User: The target is the Immunity protein 30 domain-containing protein from Myxococcus.

Target sequence: MELRRELEFYSKLSTPSDVEAFSRVLGRMASSKDRKYIPVMLSYLDDNTEHGDLMKEIIGMSESFGADDYVSTVVDMTGTLQDRAWDWLEIIHYRIFNSDELTTVYKDALAGHAEEAAVRGYLKEFLNGNPEKREHVEFVLAD

Starting nanobody, numbered sequentially: DVQLVESGGGLVQPGGSLRLSCAASESIFGFLTKAWYRQGPGEQRELVAVIKGGHKLEYADSVKGRFTISRDNAKNMVYLLMSNLRPEDTAVYYCNRNGKEPWGQGTQVTVSS

Predicted structure:
């Protein structure tokens, strides 16, 4: 069974068994080292979940990929994650902006991106809530 | 297991002020701790203040204009600044994410002349 379809099958998280199975499929996706699974995993982030530990696993497993693969996927998905996963997206960006390397990768991934204007708008809102990250955010926003 | 530790409570006179603090033992869960609840004697626990997505602040009607929730992400701390305190604000105050376990021991606020 394709890992993406298997993850979706358990994604309602209706029972403890579903939660355990979902977590195991996430682990298999991360172990595969196939970058195509990063957007699949991140797509399940949800602010309204009761399963915060699974959200932490999604973030940690996504962070375990190479910096270019991870950060470019975050840039790609920032527009679509804002409404349902604002809190998790904020954590993701805060953790990226703890690293000069990842911040530089972010800037490079954003330049010329199809959704550049939307992501720049997000970063300004992020900065309003996280003023201590001004240096990193302004670096990304500068031309 | 995440441990939530509330502090800053005490005995104050009516009209006084206090700042409550909340720390979590685990940084990601601490970052998500964005609400304050309280429980008065013989009462159920009630939501006092919450930071919702997009930095939207919501307050119980009984505390609007007197209490301010805030978060310092650099220190991974959530605060409740309480001003113009009244005897009916007497309660144990708890920080939390979504109104469910885990709960800390809370911090007692007593407003009395």
């Amino acid at each position: 069974m394709e890992l993406r379809r298997e993850l979706e099958f358990y994604s309602k998280l209706s029972t403890p068994s579903d939660v355990e199975a979902f977590s195991r499929v996430l682990g298999r996706m991360a172990s595969s080292k196939d970058r195509k699974y990063i957007p699949v995993m991140l797509s399940y982030l949800d602010d309204n979940t009761e399963h915060g530990d699974l959200m932490k696993e999604i973030i940690g497993m996504s962070e375990s990929f190479g910096a270019d693969d991870y950060v470019s996927t975050v840039v790609d998905m920032t527009g679509t994650l804002q409404d349902r996963a604002w809190d998790w997206l904020e954590i993701i960006h805060y953790r990226i902006f703890n690293s000069d390397e990842l911040t530089t990768v972010y800037k490079d991934a954003l330049a010329g991106h199809a959704e550049e204007a939307a992501v720049r708008g997000y970063l300004k809102e992020f900065l309003n809530g996280n003023p201590e990250k001004r240096e990193h955010v302004e670096f990304v926003l500068a031309d | 297991d995440v441990q939530l530790v509330e502090s800053g409570g005490g005995l104050v006179q009516p009209g006084g002020s206090l700042r409550l603090s909340c720390a979590a033992s685990e940084s990601i869960f601490g970052f998500l701790t964005k609400a304050w609840y309280r429980q008065g004697p013989g009462e159920q626990r009630e939501l006092v203040a919450v930071i919702k997505g997009g930095h939207k602040l919501e307050y119980a009607d009984s505390v609007k204009g007197r209490f301010t929730i805030s978060r310092d992400n650099a220190k991974n701390m959530v605060y409740l600044l309480m001003s113009n305190l009244r005897p009916e604000d007497t309660a144990v105050y708890y920080c939390n994410r979504n109104g469910k376990e885990p709960w800390g021991q809370g911090t007692q606020v007593t407003v009395s002349s």

Model: All structures and binding effects here are model predictions, not experimental findings.

User: The first round is L32R/H55G. The binder's L32, in CDR1, rests against target W88 and I91, and its H55, in CDR2, against target G129. What happens?

Model: The pair ranks far worse, and no reliable binding pose emerges. Arginine may suit that hydrophobic patch poorly, but the two effects cannot be separated.

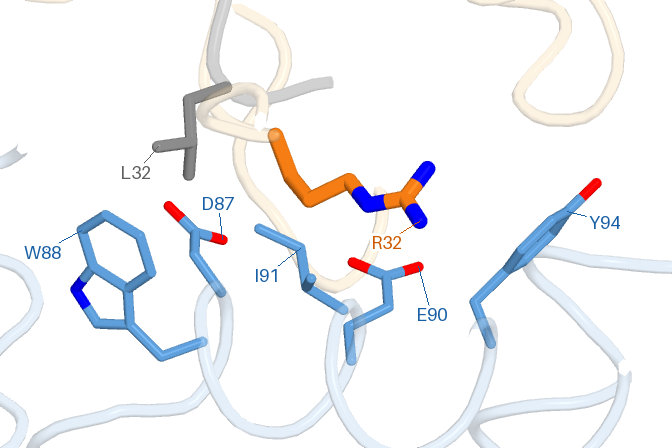
L32R overlaid on the earlier pose near W88 and I91, with the old side chain gray, the new one orange and target residues blue. Throughout, dashed lines are the polar contacts of just the one model drawn; the text counts only contacts that most of the models share.

User: What about L32A/R97K? The binder's R97, in CDR3, hydrogen-bonds to the backbone of target T49.

Model: This is predicted to impair binding and leaves the pose uncertain. Alanine offers less nonpolar surface and lysine fewer hydrogen-bonding options, so either could matter.

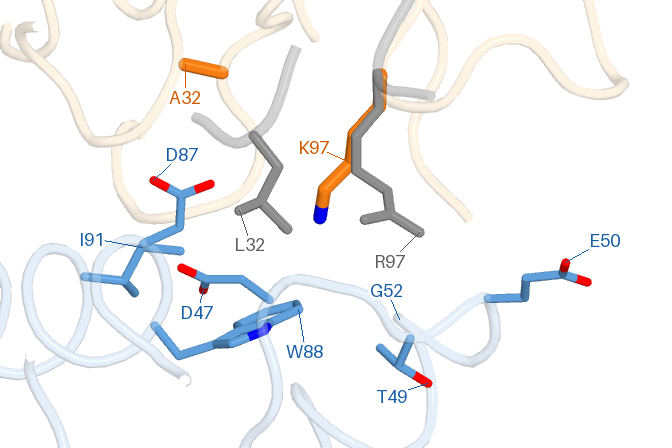
L32A/R97K overlaid on the earlier pose near target T49, W88 and I91.

User: Next is F29V/G54L. In the binder, F29 of CDR1 leans on target K56, while G54 of CDR2 only grazes target W86.

Model: The calculation disfavors it and finds no dependable pose. Valine may cover less of K56, or leucine may crowd a spot suited to glycine.

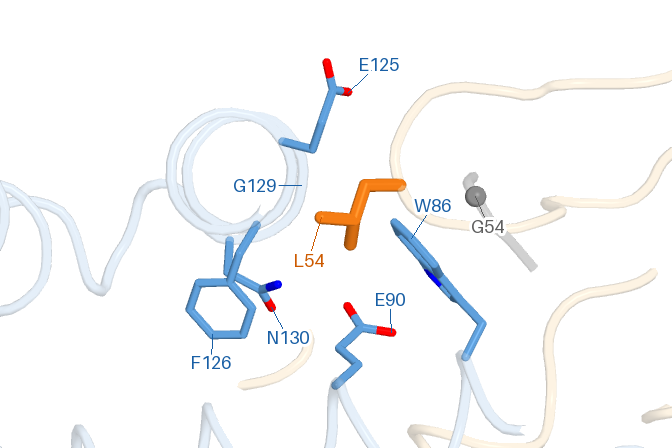
G54L near target W86, E90 and G129.

User: And F31Y/G54L? The binder's F31, in CDR1, lies against target I91 and Y94.

Model: It ranks far worse, with the binder's placement unresolved. G54L is again a suspect, though tyrosine's hydroxyl could also be awkward in a nonpolar contact.

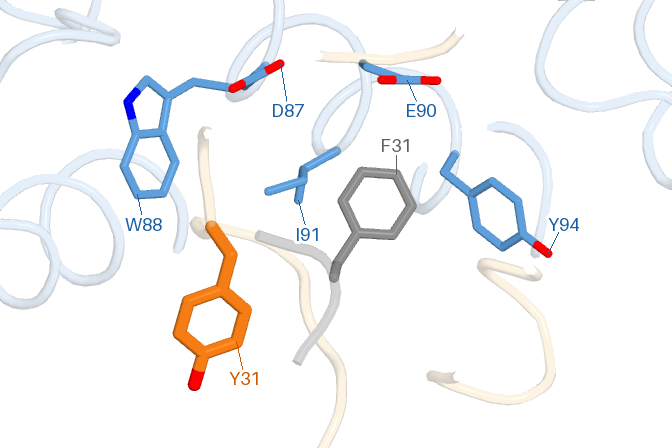
F31Y overlaid on the earlier pose near target I91 and Y94.

User: How does F29H/R97T fare, changing the binder residues that meet target K56 and T49?

Model: Predicted binding is greatly impaired, and no trustworthy pose results. Histidine is more polar than phenylalanine, while threonine lacks arginine's reach and charge. Either or both could be responsible.

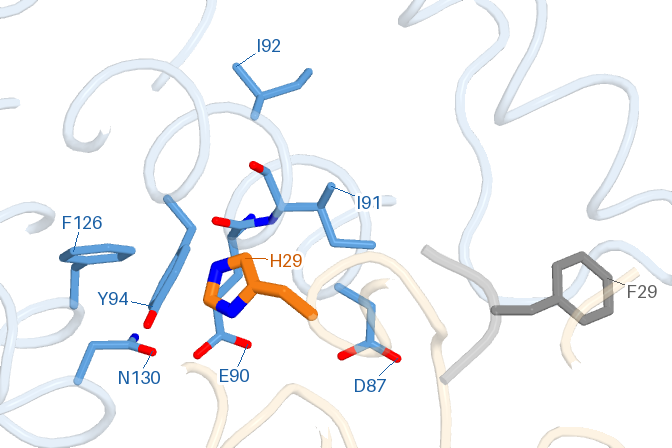
F29H overlaid on the earlier pose, with target I91, Y94 and F126.

User: What does N98F do? The binder's N98, in CDR3, just brushes target T49.

Model: The ranking is about the same, so the incumbent stays. The ring only skims target D47 and T49. Binder R97 gains contact with target D87, while binder K100 stops nestling against target E50. The ring apparently finds little to grip.

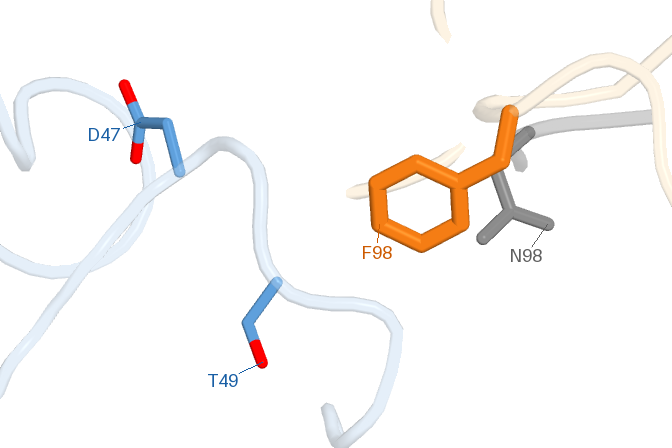
N98F beside target D47 and T49.

User: Then T33I? The binder's T33, in CDR1, has no consistent target contact.

Model: Predicted binding is essentially unchanged, and the substitution is not kept. Isoleucine makes no lasting contact either, which probably explains this, although binder F29 loses its contact with target K56.

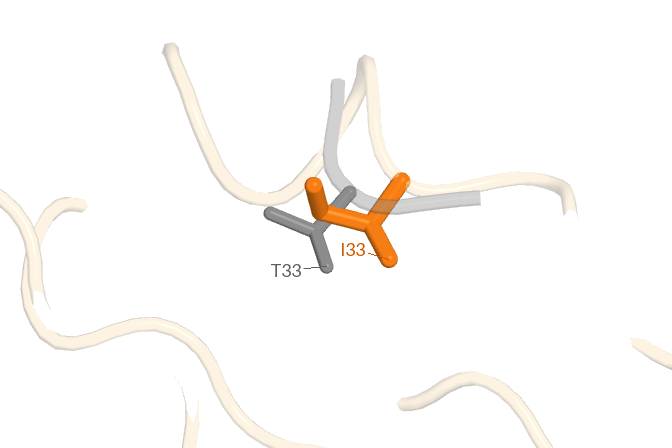
T33I, with no target residue near enough to draw.

User: G53Y/G54V replaces neighboring CDR2 glycines of the binder, both in faint contact with target W86.

Model: That ranks worse, without a credible pose. Added bulk may crowd the loop or restrict a backbone shape that glycine allows.

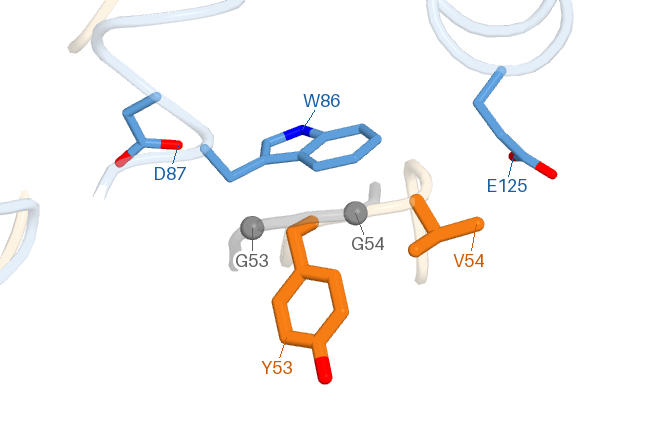
G53Y/G54V near target W86, D87 and E125.

User: What of E26W/G53K? The binder's E26, in CDR1, forms a salt bridge with target K56, and its G53 grazes target W86.

Model: It is disfavored by the calculation, and the pose is unclear. Tryptophan cannot form that salt bridge, and lysine may fit poorly beside W86, but neither substitution is isolated.

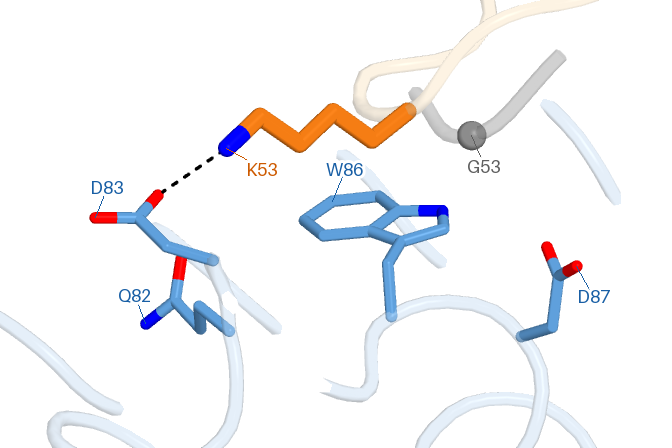
G53K near target D83, W86 and D87.

User: Now L32N alone, at the binder's contact with target W88 and I91.

Model: It is predicted to impair binding severely, with no reliable pose. Asparagine is close to leucine in size but polar, suggesting that this patch needs nonpolar coverage. That also fits the results with arginine and alanine.

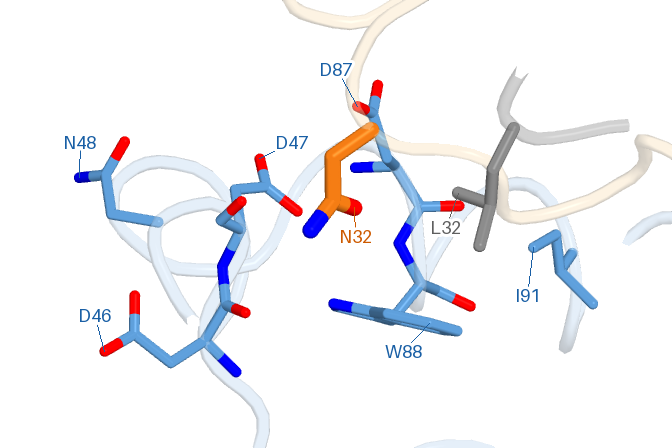
L32N overlaid on the earlier pose near target W88 and I91.

User: How about I28F/G53N? The binder's I28, in CDR1, touches target K56 and I91, and G53 lightly meets target W86.

Model: The pair ranks better and becomes the incumbent. Binder F28 keeps those contacts and adds target I59 and W88, while binder N53 settles against W86. Binder H55 now hydrogen-bonds to target E125 and touches N128, and the binder's framework R71 hydrogen-bonds to the backbone of target G129. The ring plausibly fills the hydrophobic patch more fully, and a compact asparagine may suit W86, but the credit belongs to the pair.

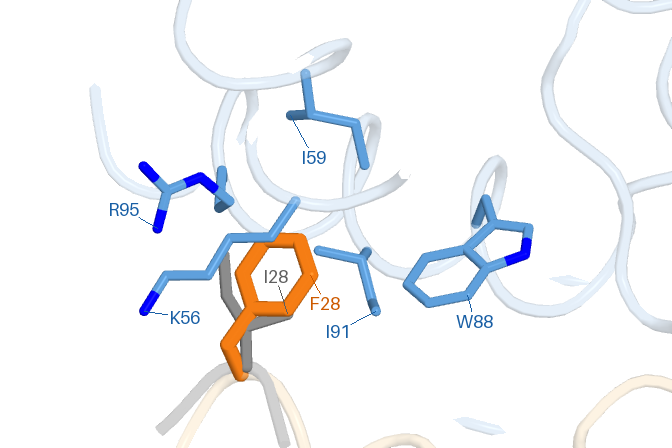
I28F among target K56, I59, W88, I91 and R95.

User: On that incumbent, what does L32N/N53W do? Binder L32 contacts target D87, W88 and I91, and binder N53 contacts W86.

Model: The calculation strongly disfavors it and yields no convincing pose. L32N was very costly alone, so this says little about tryptophan.

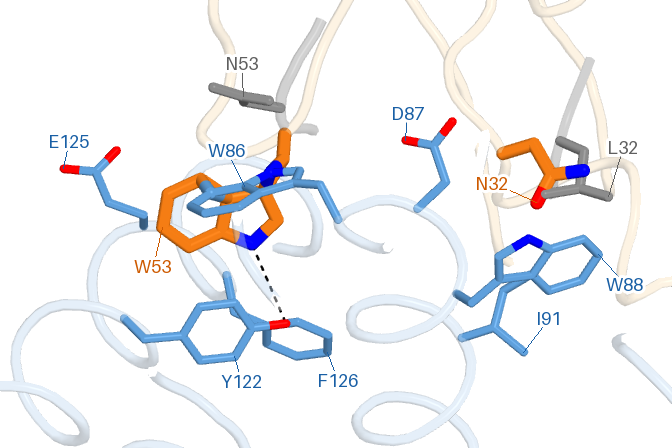
L32N/N53W near target W86, W88 and I91.

User: And G54Y/R97D? Binder G54 skims target W86, E90 and G129, while binder R97 hydrogen-bonds to the backbone of target D47 and T49.

Model: It ranks far worse, leaving the pose undetermined. Aspartate would bring negative charge to an acidic surface, and tyrosine may be too large. Every replacement of G54 so far ranks lower, though always alongside another substitution.

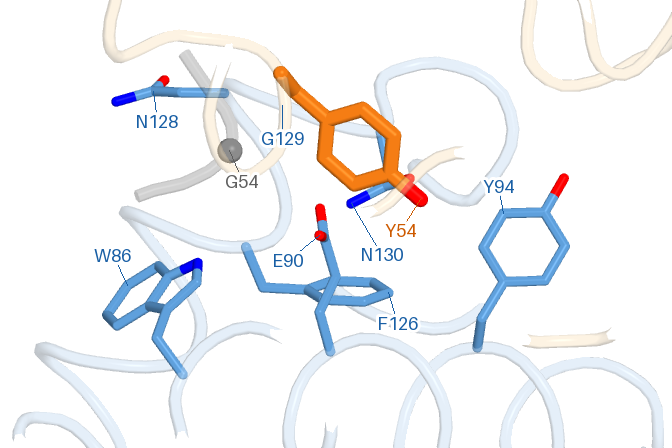
G54Y overlaid on the earlier pose near target W86, E90 and G129.

User: What about F31M? The binder's F31 now rests on target E90, I91 and Y94.

Model: This is predicted to improve binding, and it joins the incumbent. Methionine touches the same residues, so the contacts don't explain the gain, though a flexible nonpolar chain may fit more comfortably. The salt bridge from binder E26 to target K56 disappears, suggesting it is dispensable.

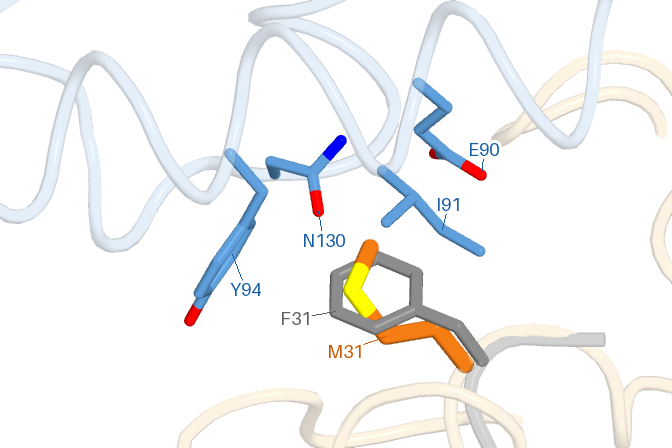
F31M beside target E90, I91 and Y94.

User: Next is H55G/E101G. Binder H55 hydrogen-bonds to target E125 and lies against it and N128. Binder E101, in CDR3, has no regular target contact.

Model: The calculation favors the pair, and both are kept. Binder G55 only brushes target N128 and G129, G101 still makes no stable contact, and binder K100 gains a hydrogen bond to the backbone of target D47. Looser loops or less negative charge near an acidic target might help, but neither substitution is tested alone. The result does point to L32R as the likelier problem in the first round.

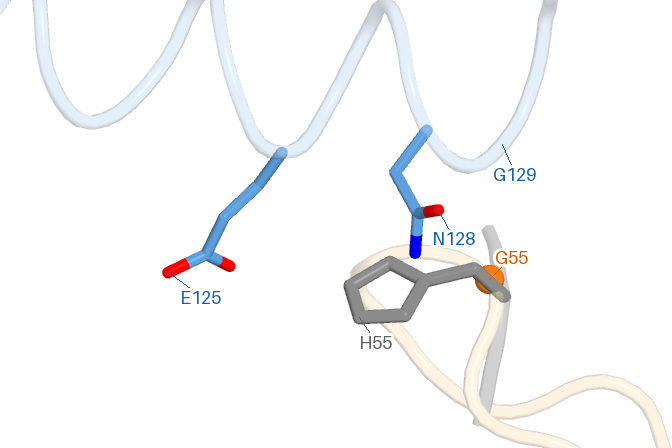
H55G near target E125, N128 and G129.

User: Which design is best overall?

Model: The one carrying I28F/F31M/G53N/H55G/E101G, which ranks far better than the start and has a confidently predicted interface.

Final sequence: DVQLVESGGGLVQPGGSLRLSCAASESFFGMLTKAWYRQGPGEQRELVAVIKNGGKLEYADSVKGRFTISRDNAKNMVYLLMSNLRPEDTAVYYCNRNGKGPWGQGTQVTVSS

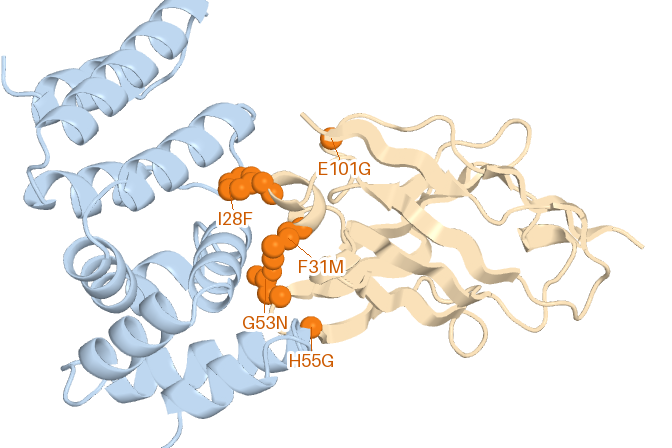
The final complex, with the target pale blue, the binder pale orange and side chains that differ from the start as orange spheres.

User: What does this target want from a binder?

Model: The predictions favor a nonpolar CDR1 over the target's helices. Binder F28 covers target K56, I59, W88, I91 and R95, with binder F29 against G52, K56 and W88. Flexible M31 suits target E90, I91 and Y94, and L32 over target W88 and I91 is the best-supported requirement.

Around this core, they favor positive side chains and hydrogen bonds. Binder K34 pairs with target D87 and E90, binder R71 with E90, and binder R97 with D87. Binder R97 and K100 also hydrogen-bond to the backbone of target D47, and the binder's framework N73 meets target Y94 and N130. The favored CDR2 is compact, with N53 on target W86 and G54 bonding through its backbone to target N128.

The predictions argue against a polar residue at binder position 32. Less firmly, since those substitutions come in pairs, they argue against enlarging G54, putting long or bulky residues at 53, or replacing F29 or R97. Added hydrophobicity at binder positions 33 and 98 brings no predicted benefit.